How can a small helical binder cover a surface that mixes greasy side chains with serines, exposed backbone and acidic glutamates? Nonpolar groups gain from burial, while polar groups need new partners to replace the water they lose. This is the problem posed by a site on a tail assembly chaperone from unclassified Caudoviricetes.

Target sequence: MASRFKDFGSPAADKTVPLTFRLYGEDFHAVPSIQGKTLMGLVAESSAEDPGESAKMVLGFFDKVLLAESLVRFNELIDSKDKIVPAETLAEIVGWLVEEYSGRPEEQRED

Starting minibinder, 93 residues: SLERDARKMRRVLDNTPPEQGGPWIAFAFFMALPKLDADPRVTKKELEEIRKARDDAKDSYLGAVAKGDSAAMKKALSDALDFLERLLKRLAQ

Computed backbone of the complex, before any changes:
Amino acid sequence: MASRFKDFGSPAADKTVPLTFRLYGEDFHAVPSIQGKTLMGLVAESSAEDPGESAKMVLGFFDKVLLAESLVRFNELIDSKDKIVPAETLAEIVGWLVEEYSGRPEEQRED
Amino acid sequence: SLERDARKMRRVLDNTPPEQGGPWIAFAFFMALPKLDADPRVTKKELEEIRKARDDAKDSYLGAVAKGDSAAMKKALSDALDFLERLLKRLAQ
Repeated sequence: MASRFKDFGSPAADKTVPLTFRLYGEDFHAVPSIQGKTLMGLVAESSAEDPGESAKMVLGFFDKVLLAESLVRFNELIDSKDKIVPAETLAEIVGWLVEEYSGRPEEQRED
Repeated sequence: SLERDARKMRRVLDNTPPEQGGPWIAFAFFMALPKLDADPRVTKKELEEIRKARDDAKDSYLGAVAKGDSAAMKKALSDALDFLERLLKRLAQ
């Protein structure tokens, strides 16, 4: 078999329904799918040994994935003096988004 | 619980191509570390070691992705999970 060519296939059928999460009673919507480059970039930017740099990565991920109206509202919420959103909550939301974007069928096996 | 989270990471590693499941595993591991930091049973040395183990695995994983080496991708993530699983087993007594 010739070894200098590989066809990585055609696009799968895209999801069209935005991901939705709720924070403090308000719904926020994110794009249904993201590029693999975006997921790989998130991994590359994270650092357990330098947590301060990871804060920029978390906030930048929301900029990339939230739909425009949700991003405006989300930024207003996280900048609020009245409703404090802990850093841990922001990271948990990103974790959920990453789980959804990574395709979830295998985590349902054996459960 | 962290133990449940670790089992889920292992299941994803075992049942998903590492190109697909790897980013989630790497990020899920990253998110487990603050929970370990908050646990008084975890020593400072153990925290330093597991933080380094996670970052080393991330770098090895990304290097393997650049080469298209799926076995190396899986090994990098598995080695980090082995470390996490050993620590959690110690904490469970």

All structures and outcomes here are computed, not measured, and real binding may differ. Target residues are labelled as such; all others are the binder's. Each trial edits the best design so far and is compared with it.

Problem: What do F27P and F30W do in helix 2?

Solution: They are predicted to weaken binding greatly. F27 originally rests against target L42, M57, V94, G95 and V98, and F30 lies beside target S46 to A48, S54 and M57. The variant cannot be placed reliably. Proline may disrupt the helix and tryptophan may crowd the site, but their effects are not separated.

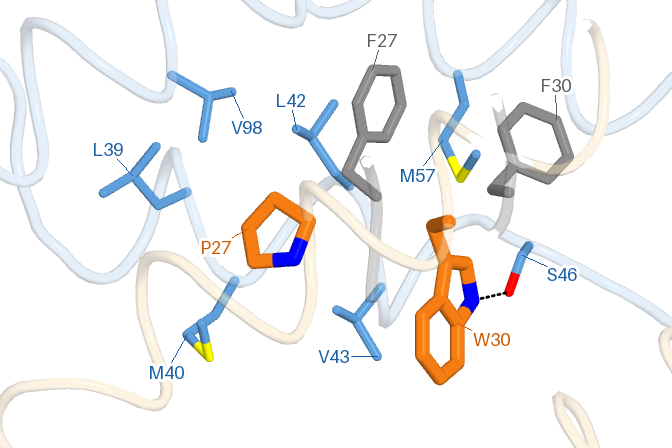
F27P and F30W near target L42, V43, S46, M57 and V98, with old side chains gray, new ones orange and target residues blue. Dashes in these pictures mark polar contacts in a single prediction; the description keeps to bonds found in a majority of the models.

Problem: How does F30V fare alongside K58S in helix 3?

Solution: The pair underperforms in silico. It shrinks both F30 and a lysine that touches target V43 and hydrogen-bonds to the backbone of target S46. Shorter side chains may fall short of the target, though no dependable bound structure shows this.

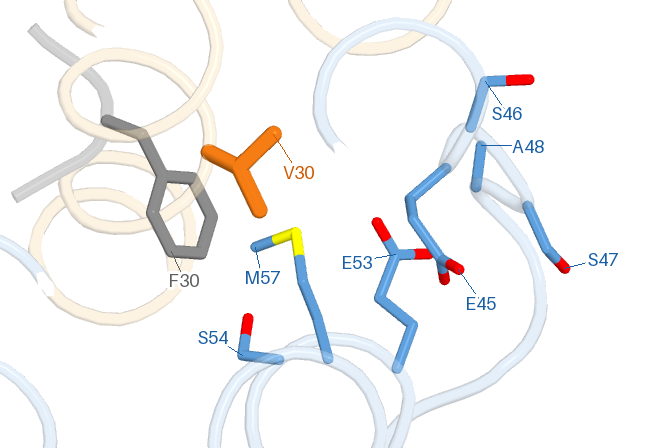
F30V beside target S46, S47, A48, S54 and M57.

Problem: What follows from P23D and F27L in helix 2?

Solution: The combination is predicted to be strongly deleterious, and its binding mode is uncertain. P23 normally nestles against target L39 and M40, a plausibly poor setting for a charge, while leucine may fill the space of F27 incompletely.

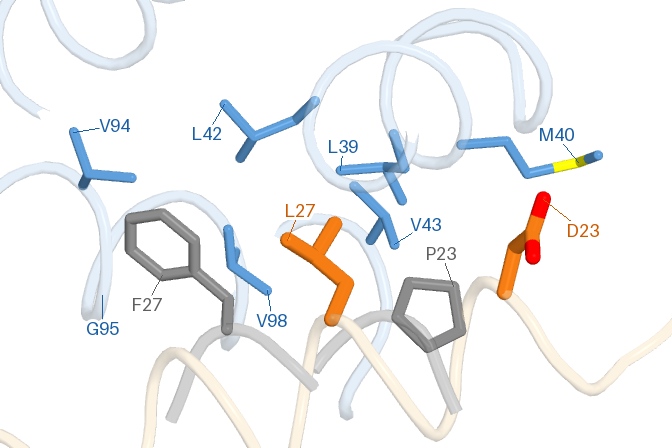
P23D and F27L near target L39, M40, L42, V94 and V98.

Problem: What is the effect of A28K in helix 2?

Solution: It outperforms the start in silico and is carried forward. Neither alanine nor lysine holds a steady target contact. Elsewhere, W24 gains a hydrogen bond to the backbone of target G95, F27 reaches target S46 and R54 meets target E49, while F30 leaves target S54 and M57. Positive charge may suit this acidic target, but no direct contact explains the gain.

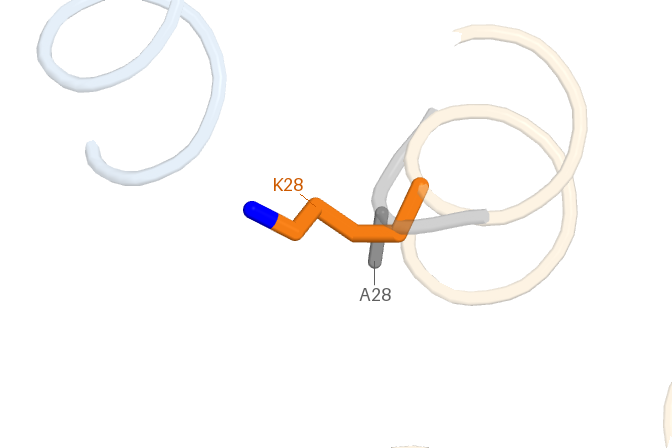
A28K, with no target residue close enough to draw.

Problem: How does the design respond to P23Y and A26V in helix 2?

Solution: It underperforms by a wide margin in silico. P23 sits against target L39 and M40, and A26 just grazes target V43. Larger residues might hold the helix away, although the variant has no trustworthy placement to inspect.

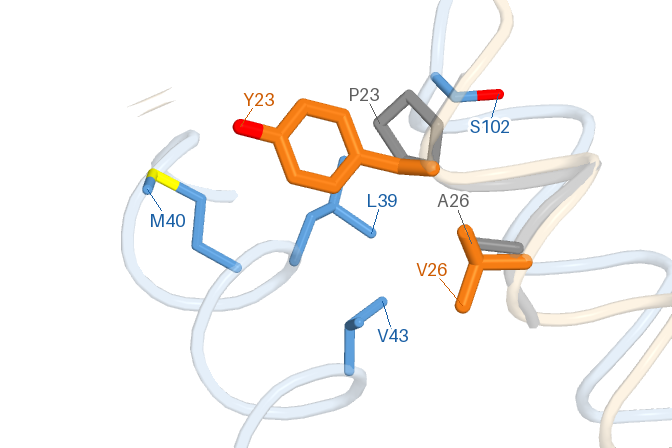
P23Y and A26V near target L39, M40 and V43.

Problem: What happens with W24F and P34R, both in helix 2?

Solution: Together they are predicted to strengthen binding, and both are kept. F24 still touches target E99 but gives up tryptophan's contact with target V98 and its bond to target G95. Where P34 has no steady partner, R34 hydrogen-bonds to target S54 and the backbone of target E45, S46 and A48. Arginine's long, donor-rich side chain suits such a cluster of oxygens, though neither edit is tested alone.

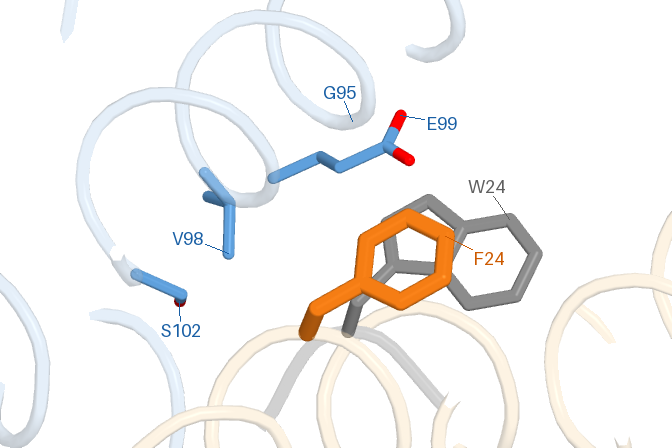
W24F beside target G95, V98, E99 and S102.

Problem: How do M31Q in helix 2 and D55T in helix 3 fare?

Solution: They are predicted to be deleterious. M31 leans on target M57, which glutamine only brushes. T55 removes a negative charge near target E49 but finds no lasting partner. Lost nonpolar packing may outweigh any relief from repulsion.

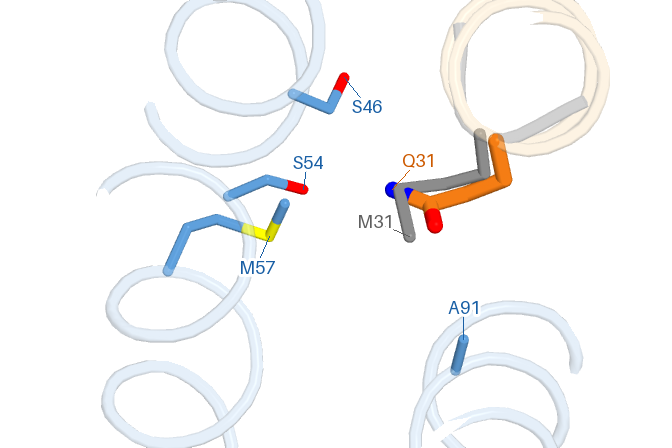
M31Q near target S46, S54, M57 and A91.

Problem: What comes of K35H in helix 2 with K58H in helix 3?

Solution: Predicted binding weakens sharply, with no reliable bound arrangement. Beforehand, K35 forms a salt bridge with target E88 and K58 lies against target S47. Histidine is shorter and mostly uncharged, so it may substitute poorly at one or both positions.

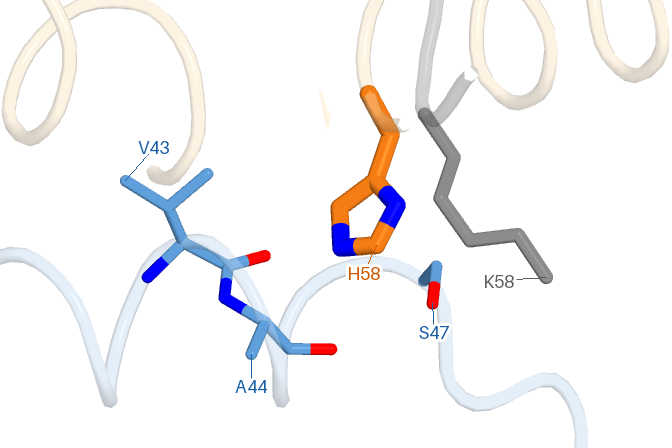
K58H near target V43, A44 and S47.

Problem: What do P23I and R34F do in helix 2?

Solution: The variant greatly underperforms in silico, and the binder shifts on the target. I23 touches target M40 and V43, leaving target L39. F34 meets target A91 and loses arginine's hydrogen bonds, which a phenyl ring cannot make. Either edit could drive the shift.

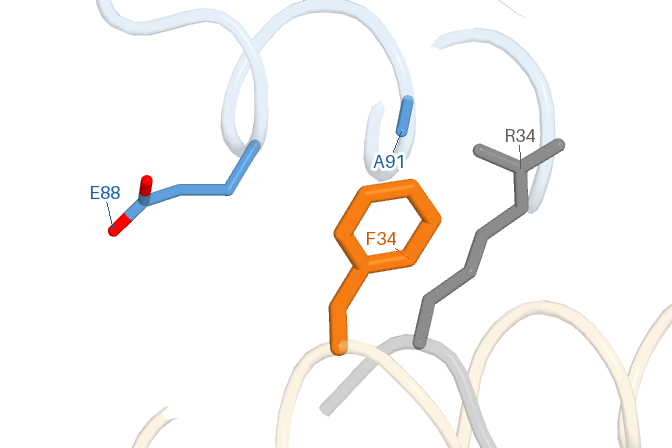
R34F near target E88 and A91, with the old binder laid onto the new pose.

Problem: What results from V12A in helix 1 and T16S in the following loop?

Solution: The pair is predicted to be beneficial and joins the best design so far. V12 has no steady contact, whereas A12 meets target P105 and E106. S16 keeps threonine's contact with target P105 and adds target Q108. K8 also gains packing against target E99 and E106, and N15 bonds to the backbone of target E106. Smaller side chains seem to let helix 1 settle closer.

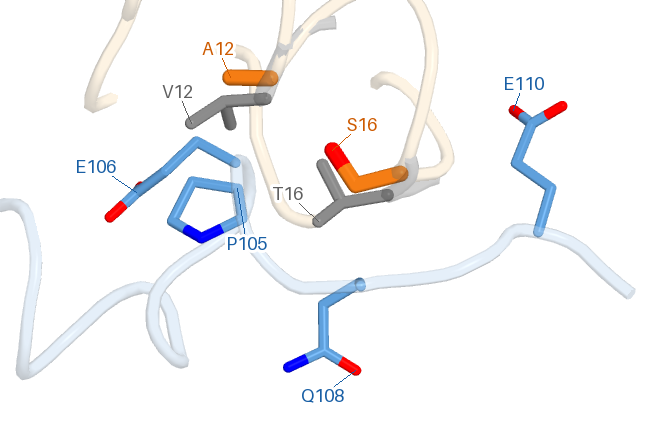
V12A and T16S beside target P105, E106, Q108 and E110.

Problem: How does K58I alone affect the design?

Solution: It is predicted to weaken binding greatly. Isoleucine touches target S47 as lysine does, so the local contact does not explain the drop. Farther away, K8 loses packing against target E99 and E106, and A12 leaves target P105, suggesting a less favorable fit for helix 1.

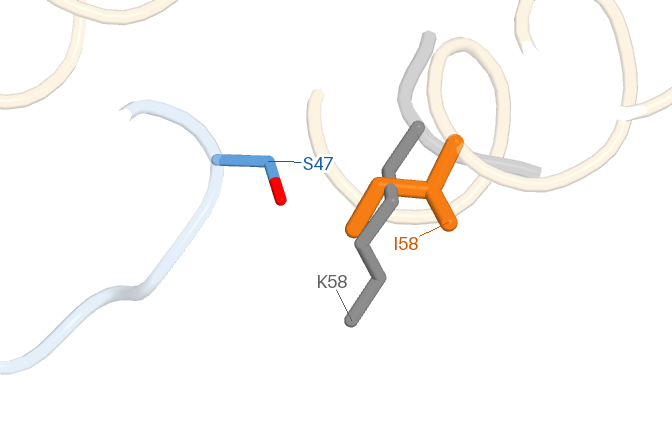
K58I beside target S47.

Problem: What does F27N do in helix 2?

Solution: The predicted effect is strongly deleterious. F27 spans target L42, S46, V94, G95 and V98, while asparagine reaches only target V98. This single edit suggests that the largely nonpolar patch needs a big hydrophobic partner.

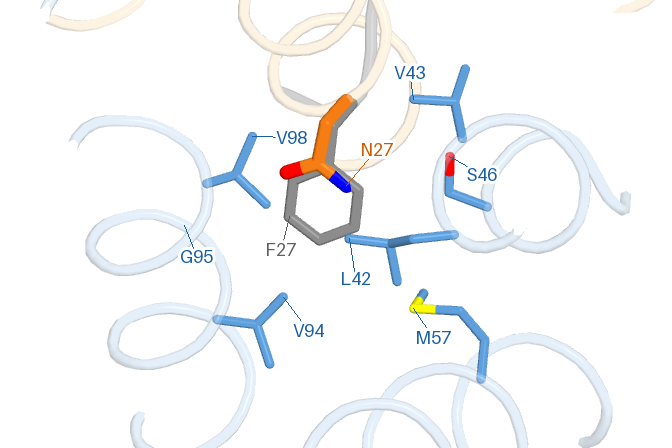
F27N among target L42, S46, V94, G95 and V98.

Problem: How do R11M in helix 1 and R54E in helix 3 perform?

Solution: They underperform severely in silico. M11 loses arginine's contact with target E106. R54 lies against target S47 and E49, but E54 merely skims that serine. Both edits remove positive charge near glutamates, and E54 may add repulsion.

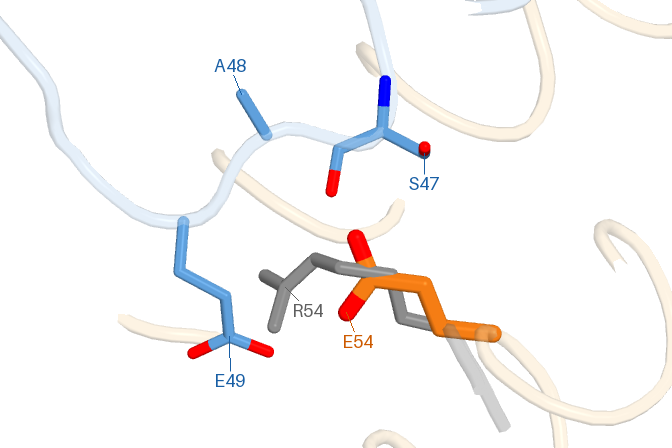
R54E near target S47, A48 and E49.

Problem: What happens when F27H accompanies R34F?

Solution: Binding is predicted to weaken. H27 retains target L42 and V98 but loses the rest of the patch. F34 rests against target E49, D50 and S54 without arginine's hydrogen bonds. Reduced packing and lost polar bonds may both contribute.

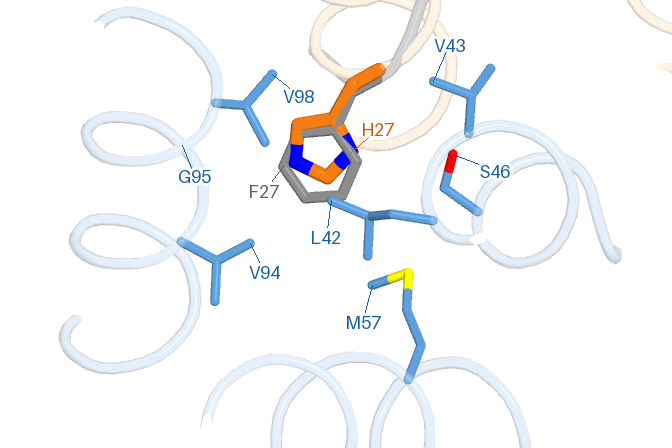
F27H among target L42, S46, V94, G95 and V98.

Problem: What is the effect of P17S, in the loop after helix 1, with F24L in helix 2?

Solution: The pair is predicted to be highly deleterious. Serine loses proline's faint contact with target E110. L24 keeps target V98 and E99 but, unlike F24, misses target P105, and the salt bridge from K8 to target E99 disappears. A looser loop or the missing ring might unsettle this end of the interface.

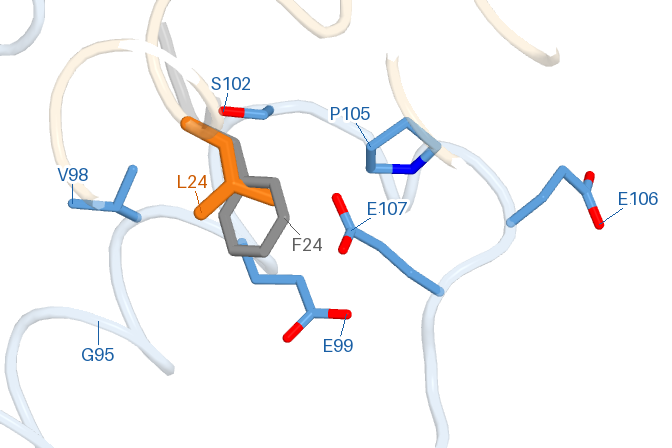
F24L near target V98, E99 and P105.

Problem: How does F30S in helix 2 fare with K58S in helix 3?

Solution: It falls far behind the best design so far in silico. Both old residues touch target S47, and F30 also covers target S46. S30 now hydrogen-bonds to the backbone of target S46, and S58 to target S47, yet the binder moves and K8 loses its salt bridge. New hydrogen bonds apparently do not replace the larger side chains.

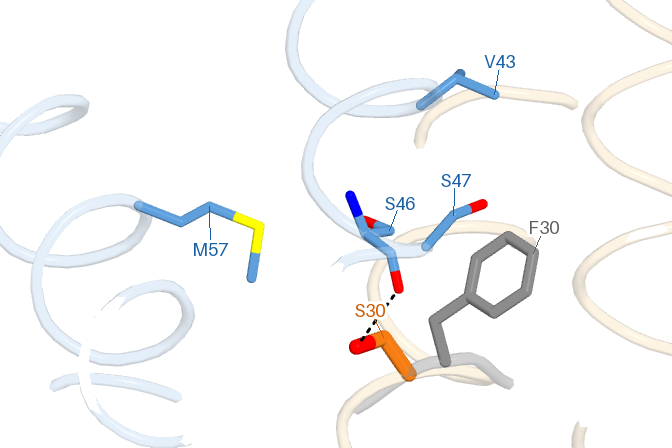
F30S near target V43, S46, S47 and M57.

Problem: What does K58S do by itself?

Solution: It underperforms in silico. Serine trades packing against target S47 for a hydrogen bond, while K8 and R11 lose contact with target E106. Since isoleucine also fares poorly here, lysine's reach or charge may matter.

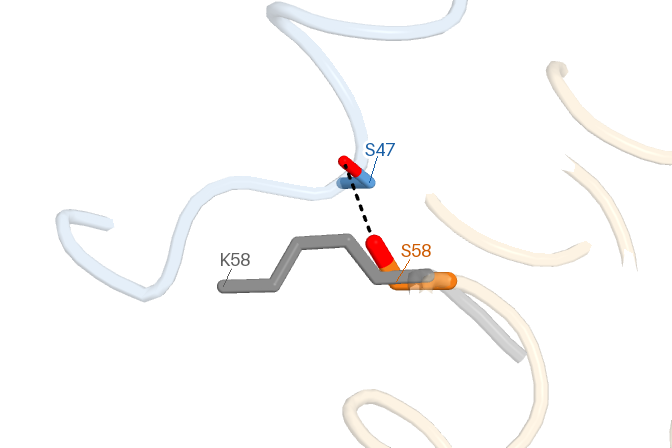
K58S beside target S47.

Problem: What follows from the charge reversal K35E in helix 2?

Solution: It is predicted to be neutral and is not kept. The salt bridge with target E88 vanishes, and E35 finds no steady partner. That bridge may contribute little, as is common when water competes for the charges.

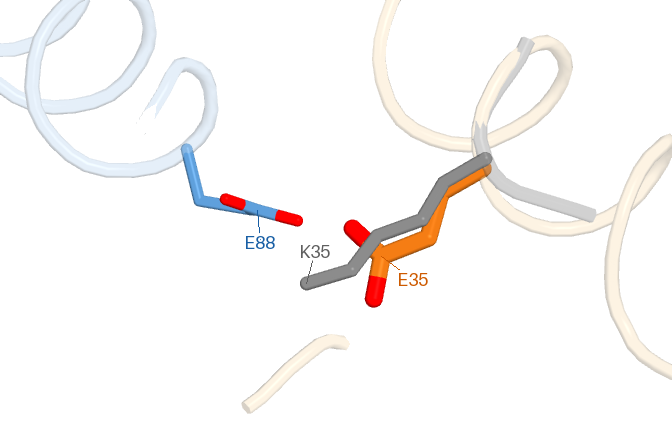
K35E near target E88.

The overall best design comes from the V12A and T16S trial and also carries W24F, A28K and P34R. It far outperforms the start in silico, with a confidently predicted interface.

Final sequence: SLERDARKMRRALDNSPPEQGGPFIAFKFFMALRKLDADPRVTKKELEEIRKARDDAKDSYLGAVAKGDSAAMKKALSDALDFLERLLKRLAQ

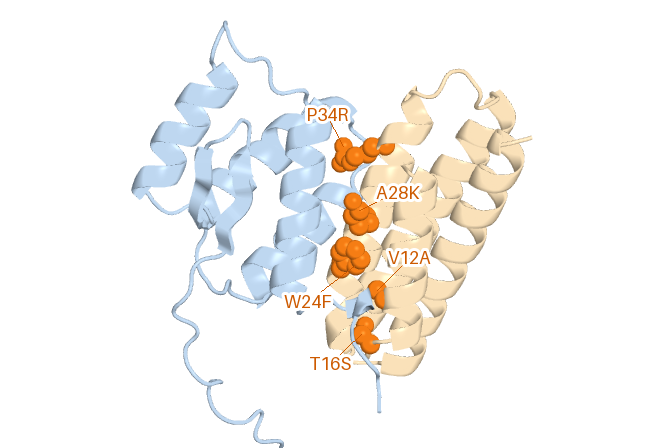
The final complex, with the target pale blue, the binder pale orange and side chains that differ from the start as orange spheres.

The predictions favor a nonpolar face on helix 2. The clearest requirement is a large hydrophobic ring at F27, against target L42, V94 and V98. Paired edits also support compact P23 against target L39 and M40, F24 beside target V98 and P105, F30 over target S46 and S47, and M31 on target M57.

Around that face, they favor long, positive side chains: R34 donating hydrogen bonds around target S46, K58 against target S47, R11 and R54 near target glutamates, and K28 despite its lack of steady contact. The K35 salt bridge appears dispensable. Small residues at binder positions 12 and 16, tested together, suit the stretch around target P105.

They disfavor polar or smaller replacements in the nonpolar face, added bulk around binder positions 23 and 26, and exchanging R34 or K58 for the uncharged residues tried, even when a replacement makes a new contact of its own.